Mutating a nanobody against a PAAR motif protein

The target is a PAAR motif family protein from Pseudoalteromonas: MPAISVDGAITDVHAGFAPGTISASGPKFTVGGVPVLRVGDSVSDHVYIPDPKVKHSGMVVAAGASSFTIGGKAVARLGDPTNCGAKIAIGVGSFTVGG

The starting nanobody, numbered sequentially along its chain: QVQLQESGGGLVQAGGSLRLSCAASGRTFSTFAMGWFRKAPGKEREFVAAIDLIDGTTYYADSVKGRFAFSRDNAKNTVYLQMNSLKPEDTAVYYCVAYALTRGPSGRPEPENYWGQGTQVTVSS

The predicted pose of the binder on its target:
Amino acid sequence: MPAISVDGAITDVHAGFAPGTISASGPKFTVGGVPVLRVGDSVSDHVYIPDPKVKHSGMVVAAGASSFTIGGKAVARLGDPTNCGAKIAIGVGSFTVGG
Amino acid sequence: QVQLQESGGGLVQAGGSLRLSCAASGRTFSTFAMGWFRKAPGKEREFVAAIDLIDGTTYYADSVKGRFAFSRDNAKNTVYLQMNSLKPEDTAVYYCVAYALTRGPSGRPEPENYWGQGTQVTVSS
């Protein structure tokens, strides 16, 4: 079961793009005092390493745990995808979520 | 807070080889990629190669594919660029770059790039 991810998590490097940082929005469900991430949460602008004029903008968490929703949106975990082809690279190992 | 030291540049005849080194120091723990760019007189700085330090994936400009190869020594925080079959058009100052995530005052990760001072590569005919 993947670890839940929280506000400030980063993505991996994906297809040559630098990591993005993910910001929580919506309900105040927290783990360790930090809001959890959900599907639709914003990924910061991040550039293509070979050519920084190319960037991912407006990207979001694309999928999460189908078994755990908050405010109608699936909770995001370590390894869950963004719509730019990234995977979330950080989770809270003490809190795991199936599905 | 990453310092980069390039070495290995010099003068070489066309068809020859050089190995560039880039040693990283300081807060290198959050570095997720490293790369090389080059700047020739009268040209804009251009991408040469990069490596994803997490999964080892390498990226090369089309002009150097098959001739240049990355390697790394994680124990020394050093990457190498092996440059083979060098051509006069490879003449440039080569800059190492480290791509890192640093924490700002709020504690959130922010991307930051660190550049070396450059090392001259000159390929004579």

All structures and binding outcomes here are computer predictions, not measurements.

What happens when the starting nanobody receives F32N in CDR1 and R108L in CDR3?

Result: Predicted affinity falls, and the model cannot place the binder reliably. F32 lies against target V13, A18 and P19, while R108 forms a salt bridge with target D7 and a hydrogen bond to S23. Asparagine is polar and leucine uncharged, so either mismatch could be responsible.

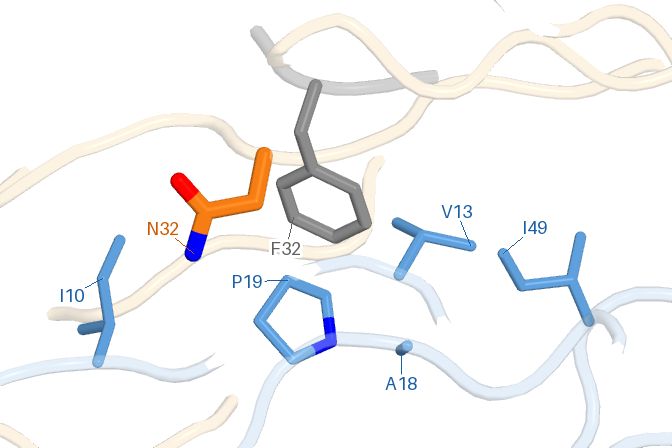
F32N beside target V13, A18 and P19, with the old side chain gray, the new one orange and target residues blue. Dashes in these pictures mark polar contacts in a single prediction; the text goes by what most predictions agree on, which may be fewer bonds.

How does the starting design respond to F32Y with the CDR3 mutation P109F?

Result: Predicted affinity rises, making this the running best. Y32 keeps the old contacts and also reaches target I49. F109, like proline, touches target I10 and hydrogen-bonds to T21 through its backbone. Larger side chains may cover these nonpolar surfaces better, though neither mutation can be credited alone.

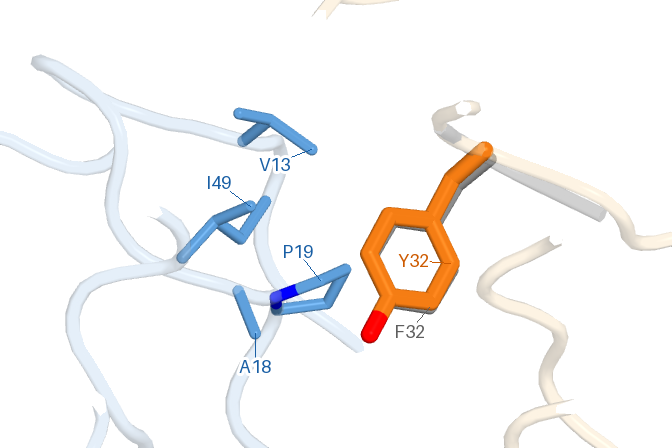
F32Y with target V13, A18, P19 and I49.

What does Y32H/Y99R do to the new running best?

Result: Predicted affinity falls sharply, with no dependable pose. Both tyrosines, including Y99 in CDR3, touch target I49. A smaller, more polar ring and a positive charge probably suit this hydrophobic patch poorly.

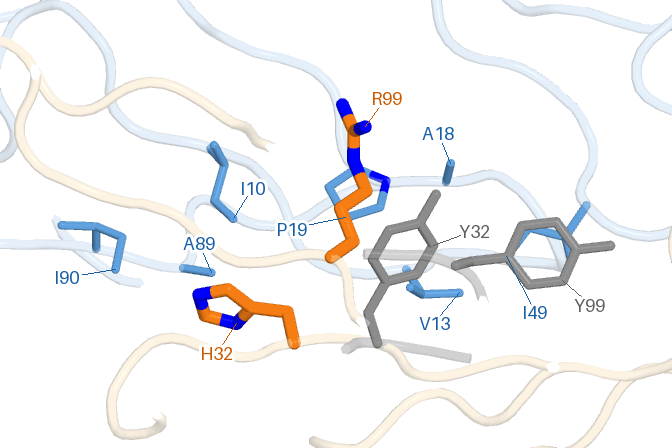
Y32H/Y99R near target V13, A18, P19 and I49.

And if the same positions receive Y32S/Y99N?

Result: Again there is a large fall in predicted affinity, and the pose is uncertain. Serine and asparagine can hydrogen-bond, but offer little of the broad surface that the rings present to target P19 and I49.

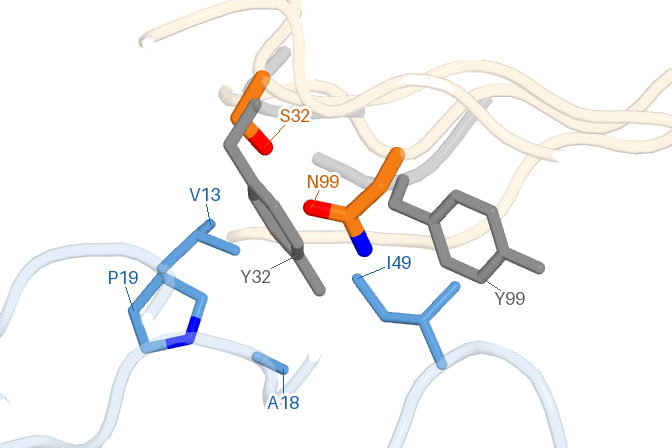
Y32S/Y99N laid onto the earlier design's pose, with target V13, A18, P19 and I49.

What is the effect of Y32L alone?

Result: Predicted affinity falls steeply, and no reliable complex emerges. Leucine is hydrophobic, so that property alone seems insufficient. Target V13, A18, P19 and I49 may need the reach and flat face of a ring.

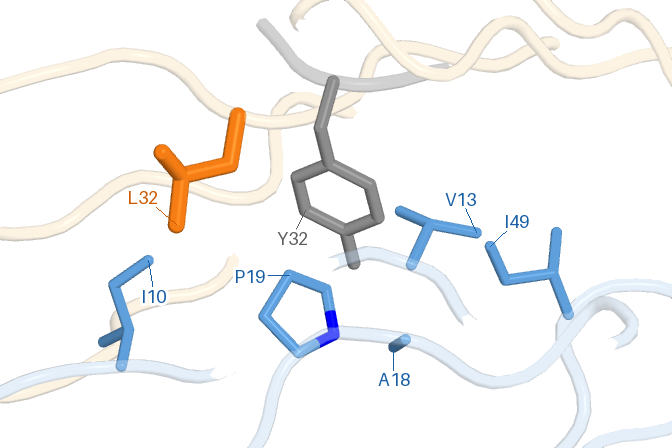
Y32L near target V13, A18, P19 and I49.

How does Y32H fare alongside A50G in CDR2?

Result: The design suffers a large fall in predicted affinity and has no trustworthy pose. Binder A50 only grazes target I49, and glycine removes that methyl group while loosening the backbone. Its effect cannot be separated from replacing Y32.

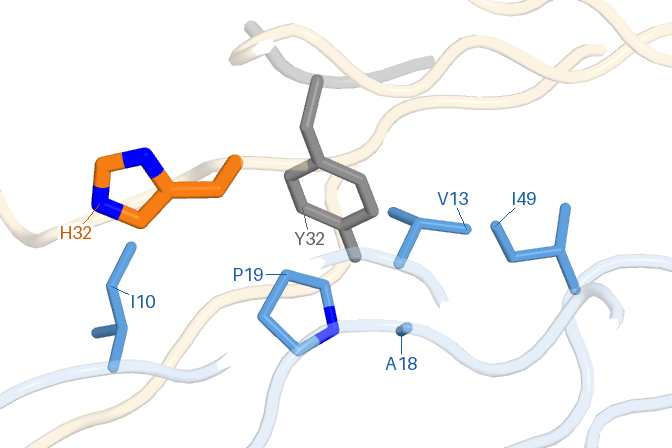
Y32H with target I10, V13, A18, P19 and I49.

What follows from A33F in CDR1 together with R108F?

Result: Predicted affinity falls a long way, leaving the binder's placement unresolved. A33 just brushes target I49, so a ring there may crowd the interface. Phenylalanine at 108 also cannot reproduce arginine's bonds to target D7 and S23.

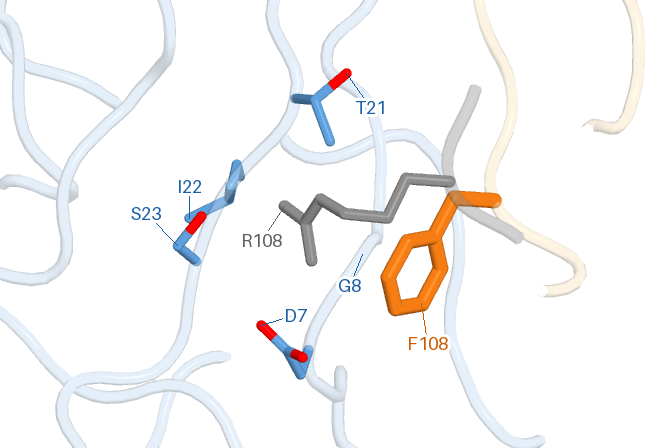
R108F laid onto the earlier design's pose, near target D7 and S23.

What does the CDR2 mutation Y59N do?

Result: It brings a steep fall in predicted affinity, without a credible pose. Y59 rests against target A15, G16 and P50 and hydrogen-bonds to the G16 backbone. Asparagine is probably too short and polar to cover that surface.

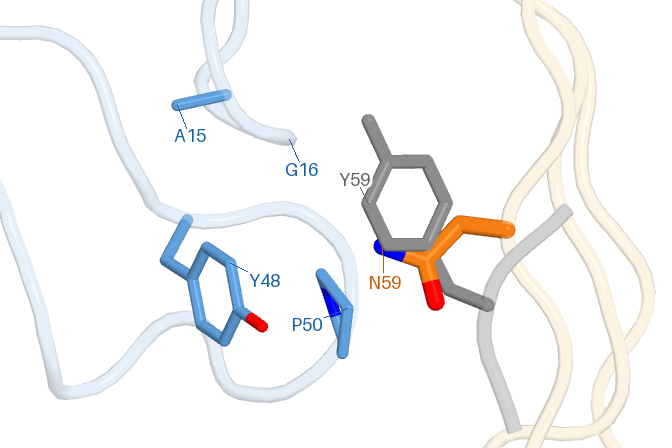
Y59N with target A15, G16, Y48 and P50.

What about Y59W?

Result: Predicted affinity holds about level, and the running best keeps Y59. Tryptophan retains the contacts with target A15, G16 and P50 but loses the hydrogen bond. Together with Y59N, this suggests that aromatic surface matters more here than that bond.

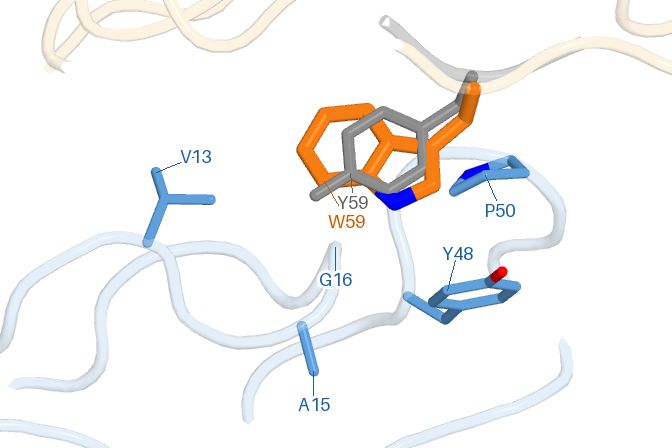
W59 and the Y59 it replaces, near target A15, G16 and P50.

How does F109V change the picture?

Result: Predicted affinity falls. The backbone hydrogen bond to target T21 survives, but the contact with I10 disappears. Both proline and phenylalanine touch I10, so the likely issue is how the side chain meets that residue, rather than size alone.

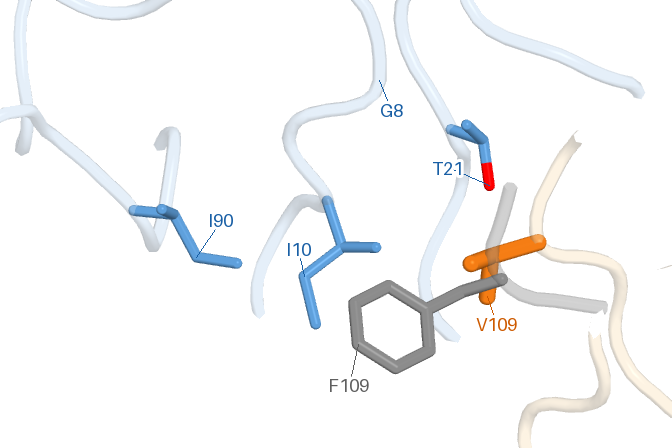
F109V with target G8, I10, T21 and I90.

What happens with L101V in CDR3?

Result: Predicted affinity rises, and V101 joins the running best. Valine keeps leucine's contact with target I10 but gives up P19. Meanwhile, binder R108 gains contact with target G8, and F109 forms a backbone-to-backbone hydrogen bond with it. The shorter side chain may let the loop settle more closely.

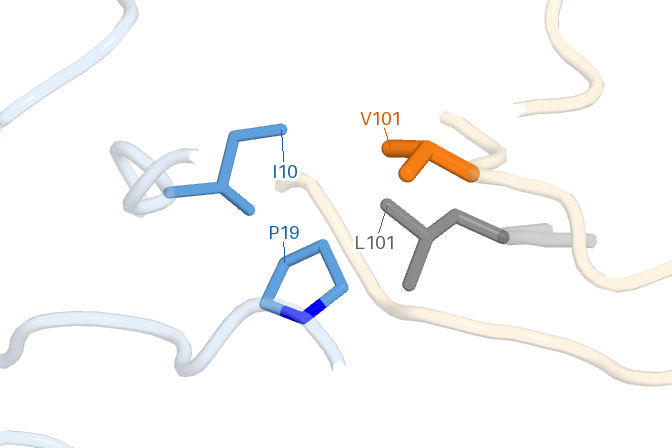
L101V beside target I10 and P19.

How does this running best respond to Y32V/Y99F?

Result: Predicted affinity falls heavily, and the model finds no convincing pose. Valine removes the ring lying over target V13, A18 and P19, while phenylalanine removes only the hydroxyl from the residue touching I49. This design alone cannot apportion the loss.

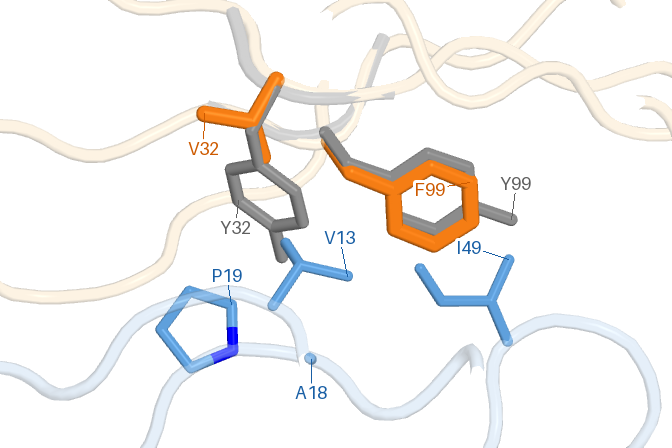
Y32V/Y99F laid onto the earlier design's pose, with target V13, A18, P19 and I49.

What comes of the CDR3 pair R108H/P111G?

Result: A large fall in predicted affinity follows, with the pose in doubt. Histidine is shorter than arginine and mostly neutral, making it an unlikely salt-bridge partner for target D7. P111 lightly touches target P19 and T21, and glycine there may also make the loop floppier.

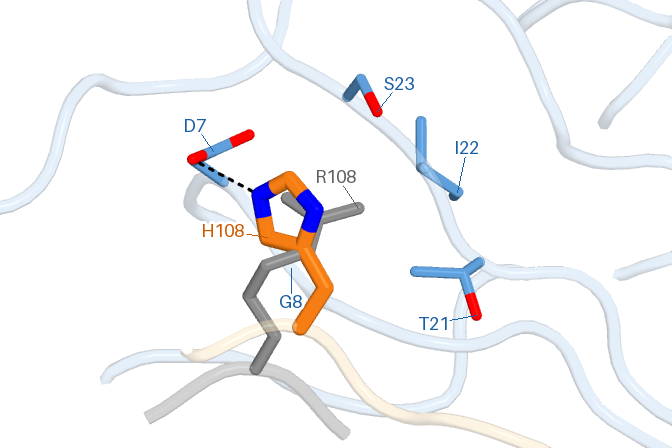
R108H near target D7, G8 and S23.

What does Y32V do by itself?

Result: Predicted affinity falls. V32 still touches target P19 but loses V13 and A18, and a new contact between binder F109 and target G8 does not compensate. The fall is smaller than with Y32V/Y99F, suggesting that the Y99 hydroxyl matters, at least alongside V32, although its contacts do not show why.

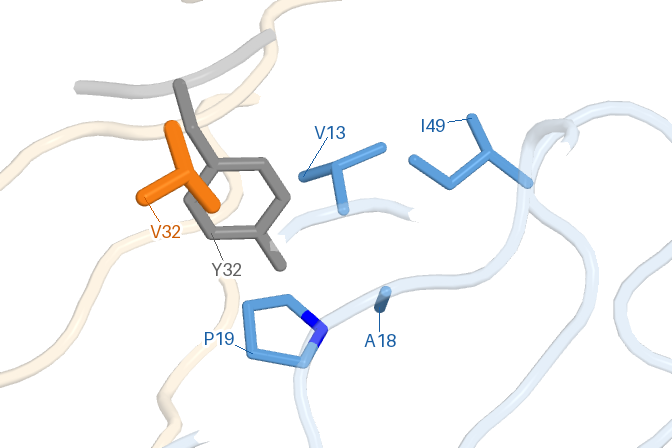
Y32V with target V13, A18, P19 and I49.

How does the CDR1 pair Y32R/A33P fare?

Result: Predicted affinity falls, and the binder shifts position. R32 hydrogen-bonds to target T21 and the P19 backbone, while P33 meets A18, P19 and I49. Binder F37, I54 and Y59 gain contacts with target P52, I10 and V13, respectively. However, binder Y59 loses its bond to G16, V101 leaves I10, and R108 loses its salt bridge with D7. The gains apparently do not repay those losses.

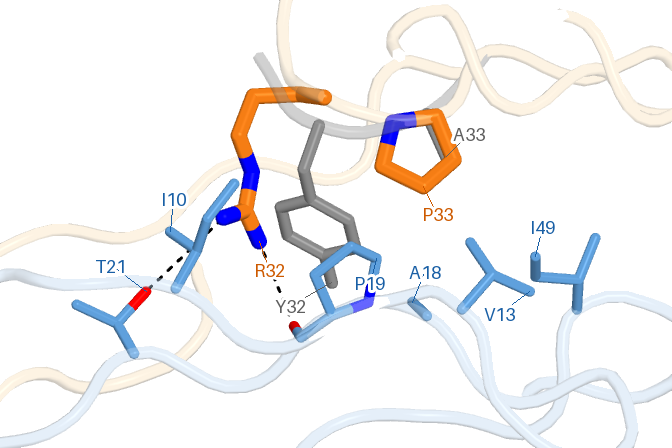
Y32R/A33P near target A18, P19, T21 and I49, with the old binder laid onto the new pose.

What is the effect of S30I in CDR1?

Result: Predicted affinity rises, so I30 is carried forward. Neither serine nor isoleucine makes a lasting target contact here, but the neighboring binder residue F29 now meets target I90. The mutation may act indirectly by repositioning the loop.

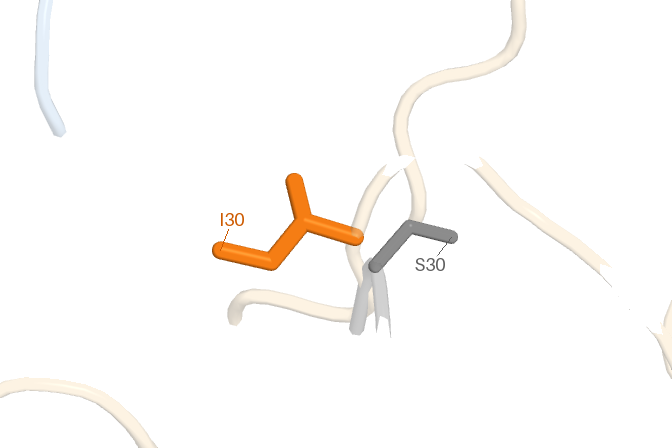
S30I, with no target residue close enough to be drawn.

What does G104L/E110K in CDR3 bring?

Result: Predicted affinity rises, and both mutations enter the running best. Binder position 104 has no consistent target contact before or after, and position 110 only skims target T21 with either charge. The contacts do not explain the gain or show which mutation supplies it.

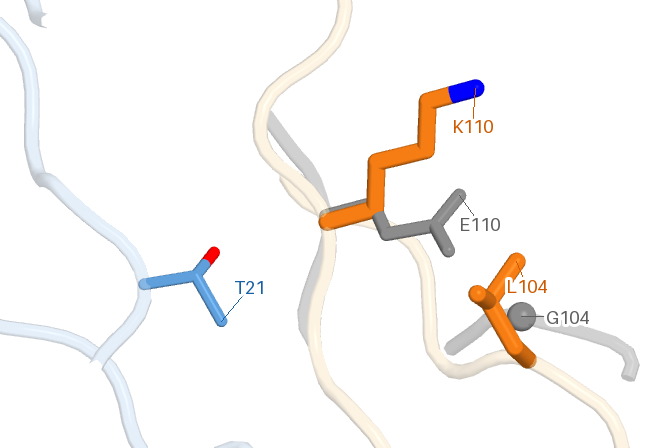
G104L/E110K with target T21.

How does the design respond to R108K?

Result: Predicted affinity falls. Lysine keeps the salt bridge with target D7 and the G8 contact, but loses the hydrogen bond to S23. Binder F109 also loses its bond to target T21, F37 leaves P52, and P111 trades P19 for T21. Charge alone seems insufficient, perhaps because arginine's broad guanidinium group can engage D7 and S23 together.

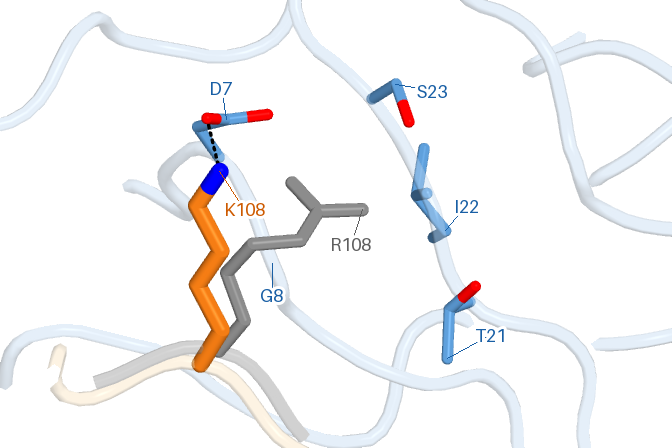
R108K with target D7, G8, T21, I22 and S23.

What happens with F29D in CDR1?

Result: Predicted affinity falls sharply. Aspartate loses phenylalanine's contact with target I90, plausibly because a short, charged group is a poor partner for isoleucine. Binder D52 gains contact with target V13, but F37 and P111 lose P52 and P19, respectively.

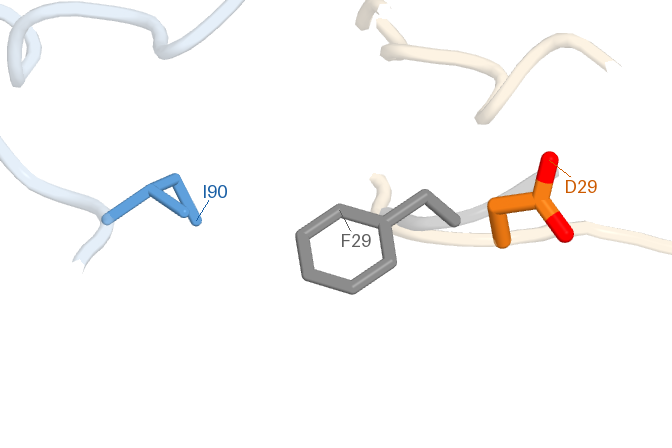
F29D beside target I90.

The best design overall carries S30I/F32Y/L101V/G104L/P109F/E110K. Its predicted affinity is far above that of the start, and its interface is modelled with confidence.

Its sequence is: QVQLQESGGGLVQAGGSLRLSCAASGRTFITYAMGWFRKAPGKEREFVAAIDLIDGTTYYADSVKGRFAFSRDNAKNTVYLQMNSLKPEDTAVYYCVAYAVTRLPSGRFKPENYWGQGTQVTVSS

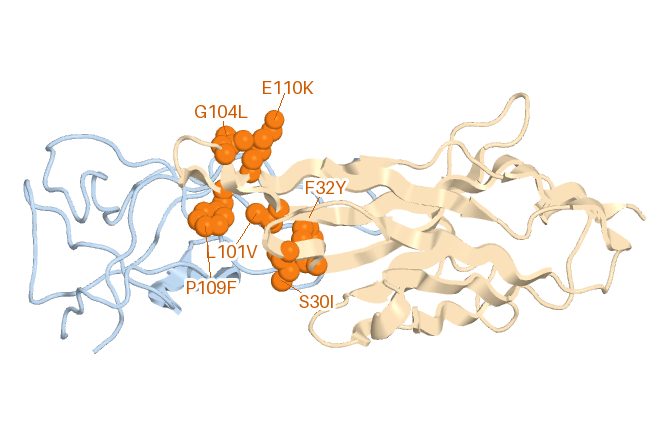
The final complex, with the target pale blue, the binder pale orange and side chains that differ from the start as orange spheres.

The predictions favor a binder that covers this target's nonpolar loop residues with rings. Tyrosine at binder position 32 covers target V13, A18 and P19, Y99 meets I49, and F29 meets I90. Position 59 accepts tyrosine or tryptophan against target P50. The framework also takes part, with F47 on target P50, F37 on P52 and E44 in a salt bridge with K53, though these positions are not mutated here.

In CDR3, the predictions favor arginine at 108 to engage target D7, G8 and S23. Phenylalanine at 109 touches target I10 and I90 while its backbone hydrogen-bonds to G8 and T21. A compact valine at 101 suits target I10, and P111 lies against I10 and P19. I30 and the L104/K110 pair help with little or no direct contact.

The changes to avoid, according to these predictions, are leucine or valine at 32, short polar or charged residues at 29 and 59, valine at 109, and even the conservative swap to lysine at 108. Every design replacing Y99 also loses predicted affinity, although each changes position 32 as well.